Designing a minibinder against a Spiroplasma YlxR domain-containing protein

The target, a YlxR domain-containing protein from Spiroplasma, or possibly one domain of it: MVNKQIILRKDVASNKMYPKQEMIRIVKNNEGQIFIDLSKKANGRGAYLKPDPQAVEKIKKTRALERCLKVKITPEIYDLILKEINDNWD

The starting design, a 94-residue minibinder: MPESASERIRRYRRYIRLLRRWKRNTNPENRRQFIAILEQLLREDEEDDESERQYIRDIAAVLREQRESSEIYRMFIRYVIRYAKRRIREEEAQ

Structure prediction before any mutation:
């Protein structure tokens, strides 16, 4: 159990709760644009994902991100997530 | 006299090596040493974004209470590794 100051969110790949600081937020904004939200404050429908390539592979197969954001997710978006993981997430 | 860029880089590289080892082998001594690293970061690096500094304080508090799962512990380790790597990049860009 974590300190009450650490905000937990559900990882869309595993459905387990993790500190939001440890995850990537993907947002569909009110204009329908889908992007990685580094601020974690962008308006819109959001999903959190553990920064593991295996989690990306899992949500590609299960389509969990598409269900969560209620939109088709293109291969380009999955590639952007993988790049963020590889560049900025240990 | 303030710590040089070279000295900070060496310290952060040492932290990364230790943290990687501890990620795979968690025990009470590693937990105590991890807390010591976090405390050192809070004492010596005042230029961080406040939200990052607050999260480092929160990690230390959770570790002191010994209530985190092994998975959460490893996520904390990964966060501090990312923090150290970013600091190294910033020092190298100077």

All structures and outcomes here are computed from models of the binding interface, and none is measured.

The starting binder meets the target with helices 3 and 4. On helix 3, Y55 lies against target I6, P19, Q21 and E22 and hydrogen-bonds to E22, while D58 and V62 cover the target's N-terminal segment. On helix 4, E71 and M75 sit by target Y18 and K50, and R82 and K85 reach target W89 and D90 at the C-terminus. Each candidate is made from, and compared with, the best design so far, called the working design.

The first candidate is R78→Y + Y79→N, at neighbouring positions on binder helix 4. R78 only grazes target P51 and D90, and Y79 is similarly loose against target Q21 and E22. The candidate ranks far worse. It has no reliable bound arrangement, so there are no new contacts to read. One or both original residues may matter more than their light contacts suggest.

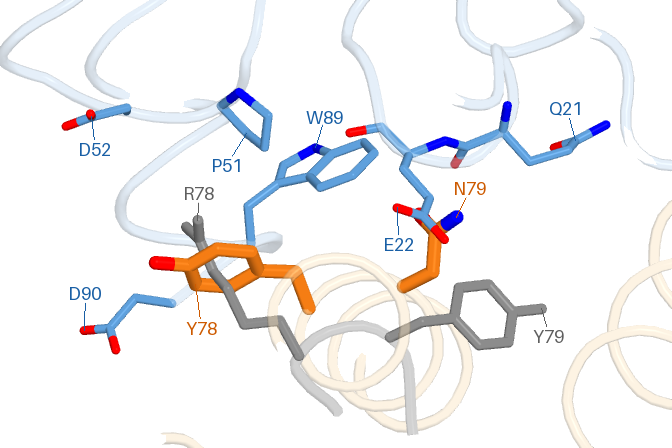
Binder R78→Y + Y79→N near target Q21, E22, P51 and D90, with old side chains in gray, new ones in orange and target residues in blue. Here and below, any dashes link polar atoms that lie close in one sampled model; the description keeps to bonds found in a majority of the models.

E71→M + M75→H changes the early part of helix 4. Binder E71 hydrogen-bonds to target Y18 and forms a salt bridge with K50, while binder M75 rests on target Y18, E22 and K50. Predicted binding is greatly reduced, and the binder cannot be placed with confidence. Losing a charge pair and a flexible packing side chain together could explain this, but neither mutation is tested alone.

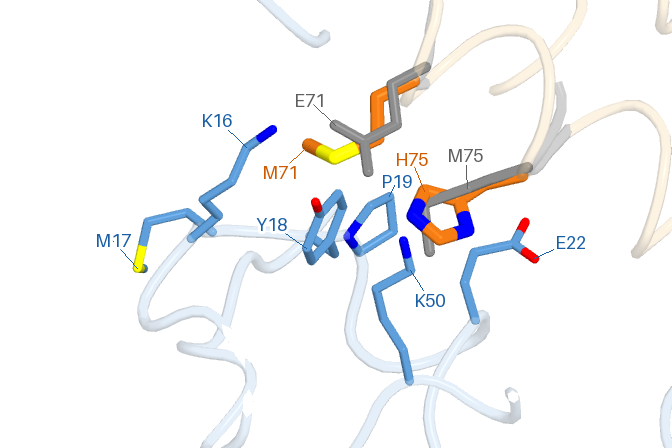
Binder E71→M + M75→H, laid onto the earlier design's pose, near target Y18, P19, E22 and K50.

In E68→V + R82→H, the binder gives up a loop glutamate that brushes target M1, and a helix 4 arginine that pairs with target E22 and leans on W89. This is a far better predicted binder, and it becomes the working design. V68 has no lasting contact, whereas H82 keeps the packing on target W89 and hydrogen-bonds to the backbone of N88. Elsewhere, binder K23 and R78 gain hydrogen bonds to the backbone of target D90, R78 settles against target P51, and binder E71 lets go of target Y18 and K50. The shorter histidine plausibly seats helix 4 more snugly against the target's C-terminal end, although V68 may contribute.

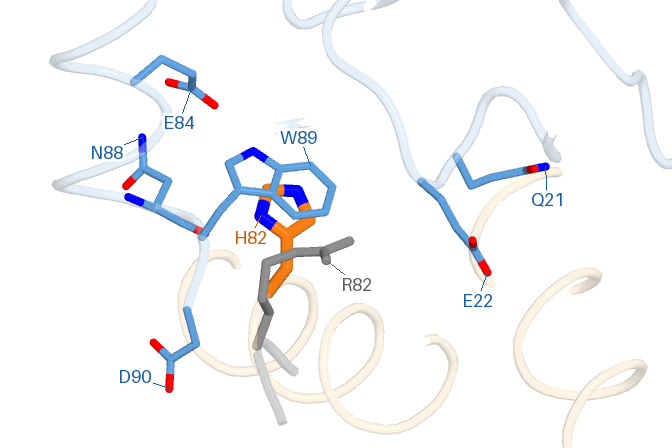
Binder R82→H with target E22, N88, W89 and D90.

Next comes E65→L + R78→W. Binder E65, on helix 3, hardly reaches target M1. R78 now lies against target P51 and D90, hydrogen-bonds to their backbones and forms a salt bridge with D52. The pair is predicted to impair binding severely, and no dependable complex emerges. The likelier cause is the tryptophan, whose rigid, uncharged ring cannot reproduce arginine's polar network.

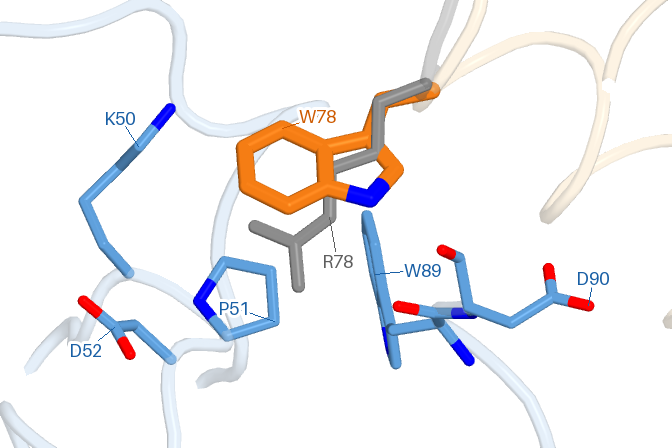
Binder R78→W beside target P51, D52, W89 and D90.

D58→G + R89→K alters a helix 3 aspartate that rests on target I6 and a helix 4 arginine that hydrogen-bonds to target N88. Predicted binding is essentially unchanged, and the mutations are not kept. G58 only skims target N3, while K89 preserves the bond to N88. Lysine seems able to stand in for arginine here, and the aspartate's packing looks dispensable, unless opposing effects cancel.

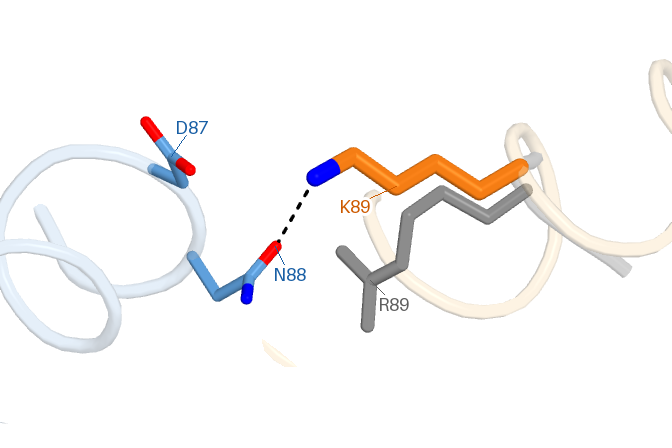
Binder R89→K next to target D87 and N88.

With E65→Y + R78→K, the binder residues replaced are again the glutamate at the edge of target M1 and the arginine that holds target P51, D52 and D90. The result ranks worse. Y65 finds no steady partner. K78 keeps the salt bridge with target D52 and the bond to the P51 backbone, and lies against W89 and D90, but it lacks the bond to the D90 backbone. Added packing of binder M75 on target W89 and binder H82 on target N88 does not compensate. Lysine's single amino group probably cannot span the partners that arginine's broad guanidinium group reaches.

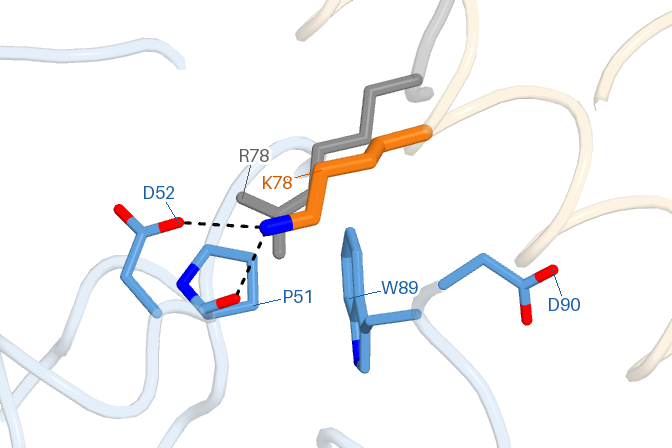
Binder R78→K among target P51, D52, W89 and D90.

E52→Q + R78→K combines the same arginine replacement with a change at binder E52, a helix 3 residue in faint contact with target Q21 and K40. Predicted binding is again reduced. Q52 makes no persistent contact, and K78 retains its links to target P51 and D52 but once more misses the hydrogen bond to the D90 backbone. The same decline with different companion mutations points to the lysine, suggesting that positive charge alone is not enough at position 78.

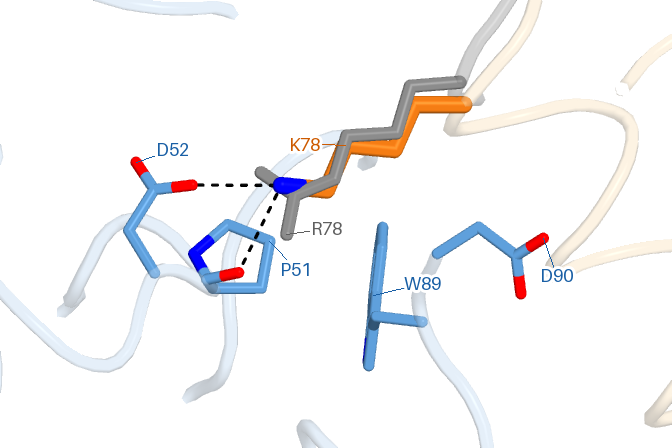
Binder R78→K, with target P51, D52, W89 and D90 drawn around it.

The single mutation H82→I replaces the binder histidine that sits on target W89 and bonds to the N88 backbone. It yields a far poorer predicted binder, with no trustworthy placement on the target. Here the effect belongs to one position. Isoleucine is branched, is not aromatic and has no side-chain hydrogen-bonding group, so the site appears to prefer a flat, polar ring to plain hydrophobic bulk.

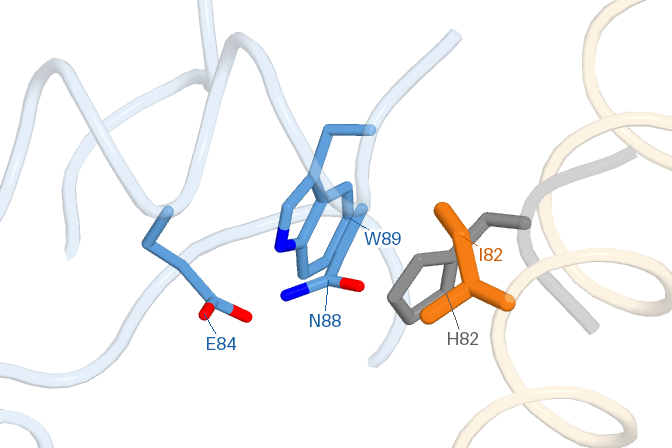
Binder H82→I facing target E84, N88 and W89.

Q54→S + R89→S shortens two binder side chains: Q54 on helix 3, which has no regular target contact, and R89, which bonds to target N88. This candidate ranks worse. Neither serine engages the target, although binder R20 picks up packing on target D90. Since the candidate with K89 keeps both the N88 bond and its rank, the probable fault is that serine is too short to reach.

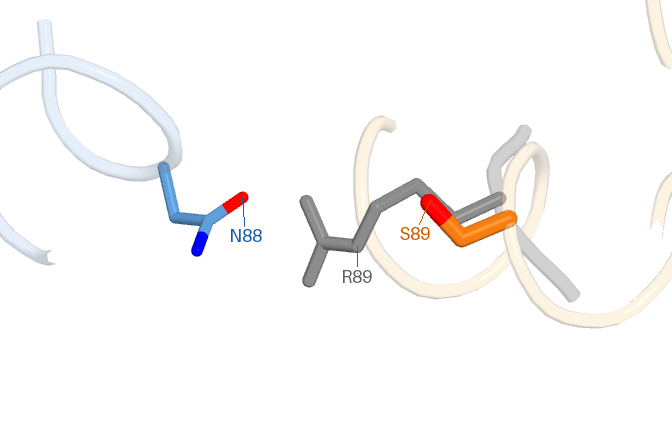
Binder R89→S and target N88.

In E52→V + I81→D, the outgoing binder residues are the glutamate lightly touching target Q21 and K40 and a helix 4 isoleucine that lies against target D90. Predicted binding falls sharply, and the complex is no longer modelled with confidence. An aspartate at 81 would put negative charge beside the acidic final residue of the target. Repulsion is therefore a reasonable explanation, though a cost from V52 cannot be excluded.

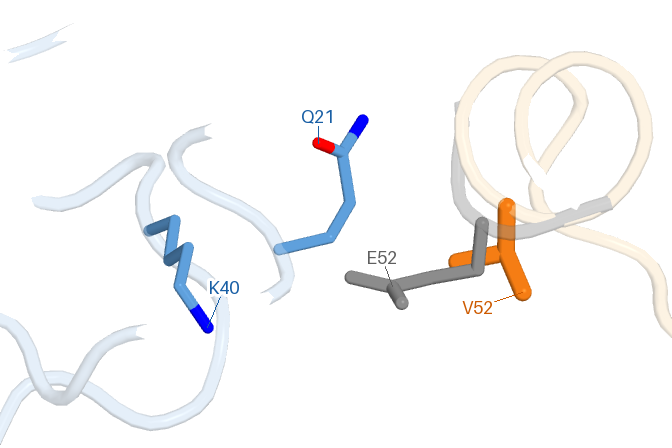
Binder E52→V, laid onto the earlier design's pose, near target Q21 and K40.

Q66→G falls in the binder loop between helices 3 and 4, where the glutamine has no stable contact with the target. Predicted binding is improved, and G66 joins the working design. The glycine makes no stable contact either, but binder M75 gains packing on target W89 while binder R78 loses its packing on target P51. These shifts do not clearly explain the gain. A more flexible loop may let the helices settle differently.

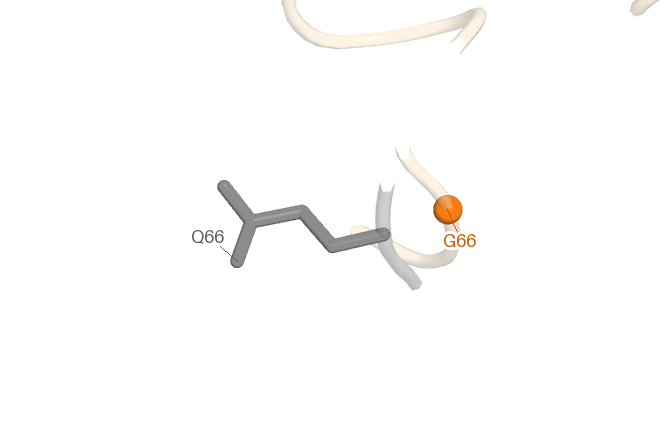
Binder Q66→G, with no target residue close enough to be drawn.

Y79→F removes the hydroxyl from a helix 4 tyrosine that rests against target Q21. The mutation is predicted to impair binding. F79 still contacts Q21, but binder M75 loses its new packing on target W89. The cost may thus be indirect, arising from how this stretch of helix sits in the current design.

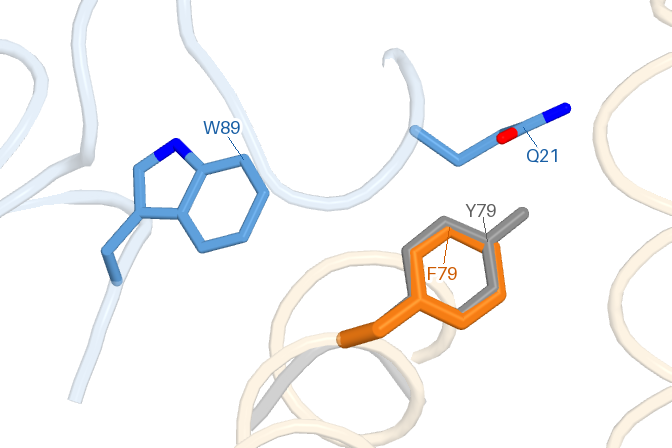
Binder Y79→F with target Q21 and W89.

K23→R + M75→R introduces arginines on binder helices 1 and 4. K23 by now only just reaches target D90, and M75 lies against target E22 and W89. The candidate ranks better, and both mutations are carried forward. R23 forms a salt bridge with target D90. R75 lies along target Y18 and E22 and pairs with the E22 charge, despite coming close to the positive target K50, and binder R78 regains its packing on target P51. Better matching of the target's acidic groups is the likely reason, but the credit cannot be divided between the arginines.

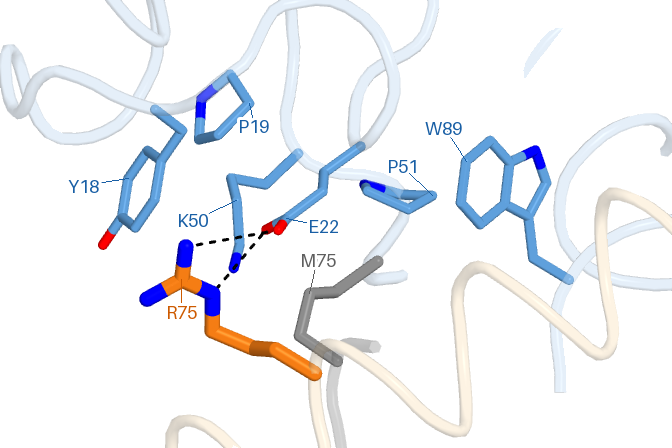
Binder M75→R among target Y18, E22, K50 and W89.

S51→D + A61→E adds negative charge to binder helix 3. S51 hydrogen-bonds to target Q21 through both its backbone and its side chain, while A61 has no consistent partner. The ranking is about the same, so the working design stands. D51 keeps the backbone bond, lies against target K20 and forms salt bridges with K20 and K41, and E61 grazes target K4. The new charge pairs may merely offset the lost side-chain bond to Q21.

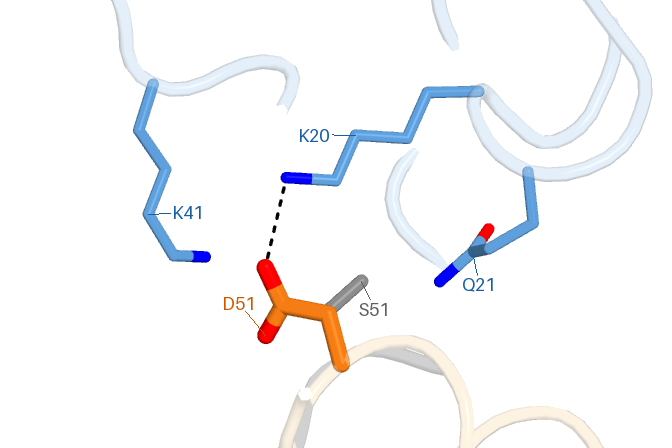
Binder S51→D near target K20, Q21 and K41.

S51→D is then made alone, replacing the same serine bonded to target Q21. Predicted binding is again about unchanged. D51 holds the backbone bond and pairs with target K20, and binder Y55 adds packing on target I6. The aspartate thus looks like an even trade in its own right, perhaps because surface salt bridges often gain little over contact with water.

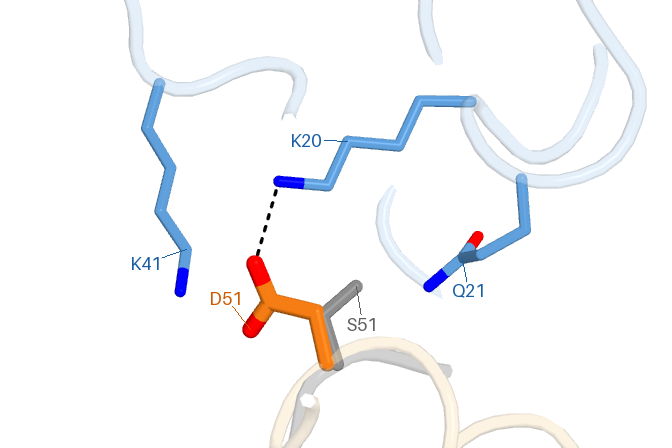
Binder S51→D as a single mutation, beside target K20, Q21 and K41.

Y79→F returns in the design that now carries R23 and R75, where the binder tyrosine still rests on target Q21. This time the candidate ranks about level with the working design, and Y79 stays. F79 maintains the Q21 contact. The earlier penalty came with a loss of packing by M75, which is no longer present, so the value of the hydroxyl seems to depend on its neighbours.

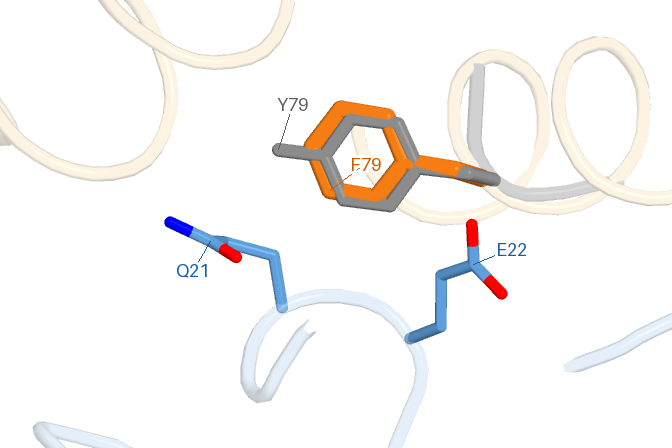
Binder Y79→F alongside target Q21 and E22.

The best design overall carries K23→R + Q66→G + E68→V + M75→R + R82→H, ranks far better than the start and has a confidently predicted interface. Its sequence is: MPESASERIRRYRRYIRLLRRWRRNTNPENRRQFIAILEQLLREDEEDDESERQYIRDIAAVLREGRVSSEIYRRFIRYVIHYAKRRIREEEAQ

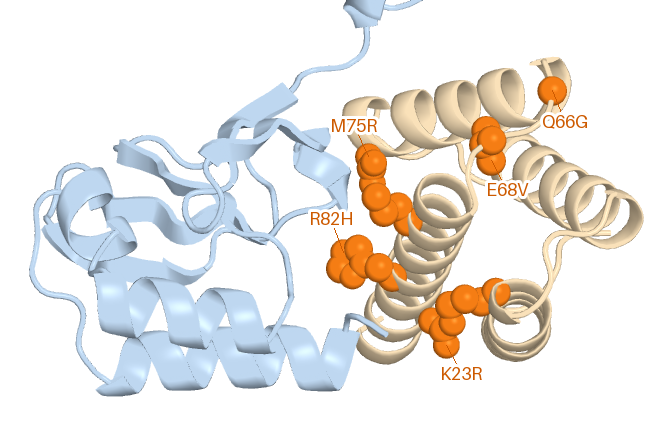
The whole final complex, with the target in pale blue, the binder in pale orange and the side chains that differ from the start as orange spheres.

The predictions favor a binder that lays helix 4 against the target's C-terminal end and meets the nearby acidic residues with long, positive side chains. Binder position 78 does best as arginine, linking target D52 and the P51 backbone while lying against D90. Position 82 does best as histidine, which in the final model hydrogen-bonds to target W89 and the N88 backbone and rests on W89. Binder R20, R23 and K85 surround target D90 with positive charge, with the nonpolar I81 packed beside it. Binder R75 pairs with target E22, and position 89 appears to need a long donor, arginine or lysine, to reach target N88.

Across the site, binder Y55 covers target P19, Q21 and E22, although it is never varied. An aromatic ring at binder 79 and serine or aspartate at 51 also hold target Q21, and glycine is favored at loop position 66. Extra acidic residues aimed at the target's lysines bring no clear predicted gain. The predictions argue against isoleucine at binder 82 and, on the evidence of paired mutations, against lysine or aromatic residues at 78, a negative charge at 81 and a short side chain at 89.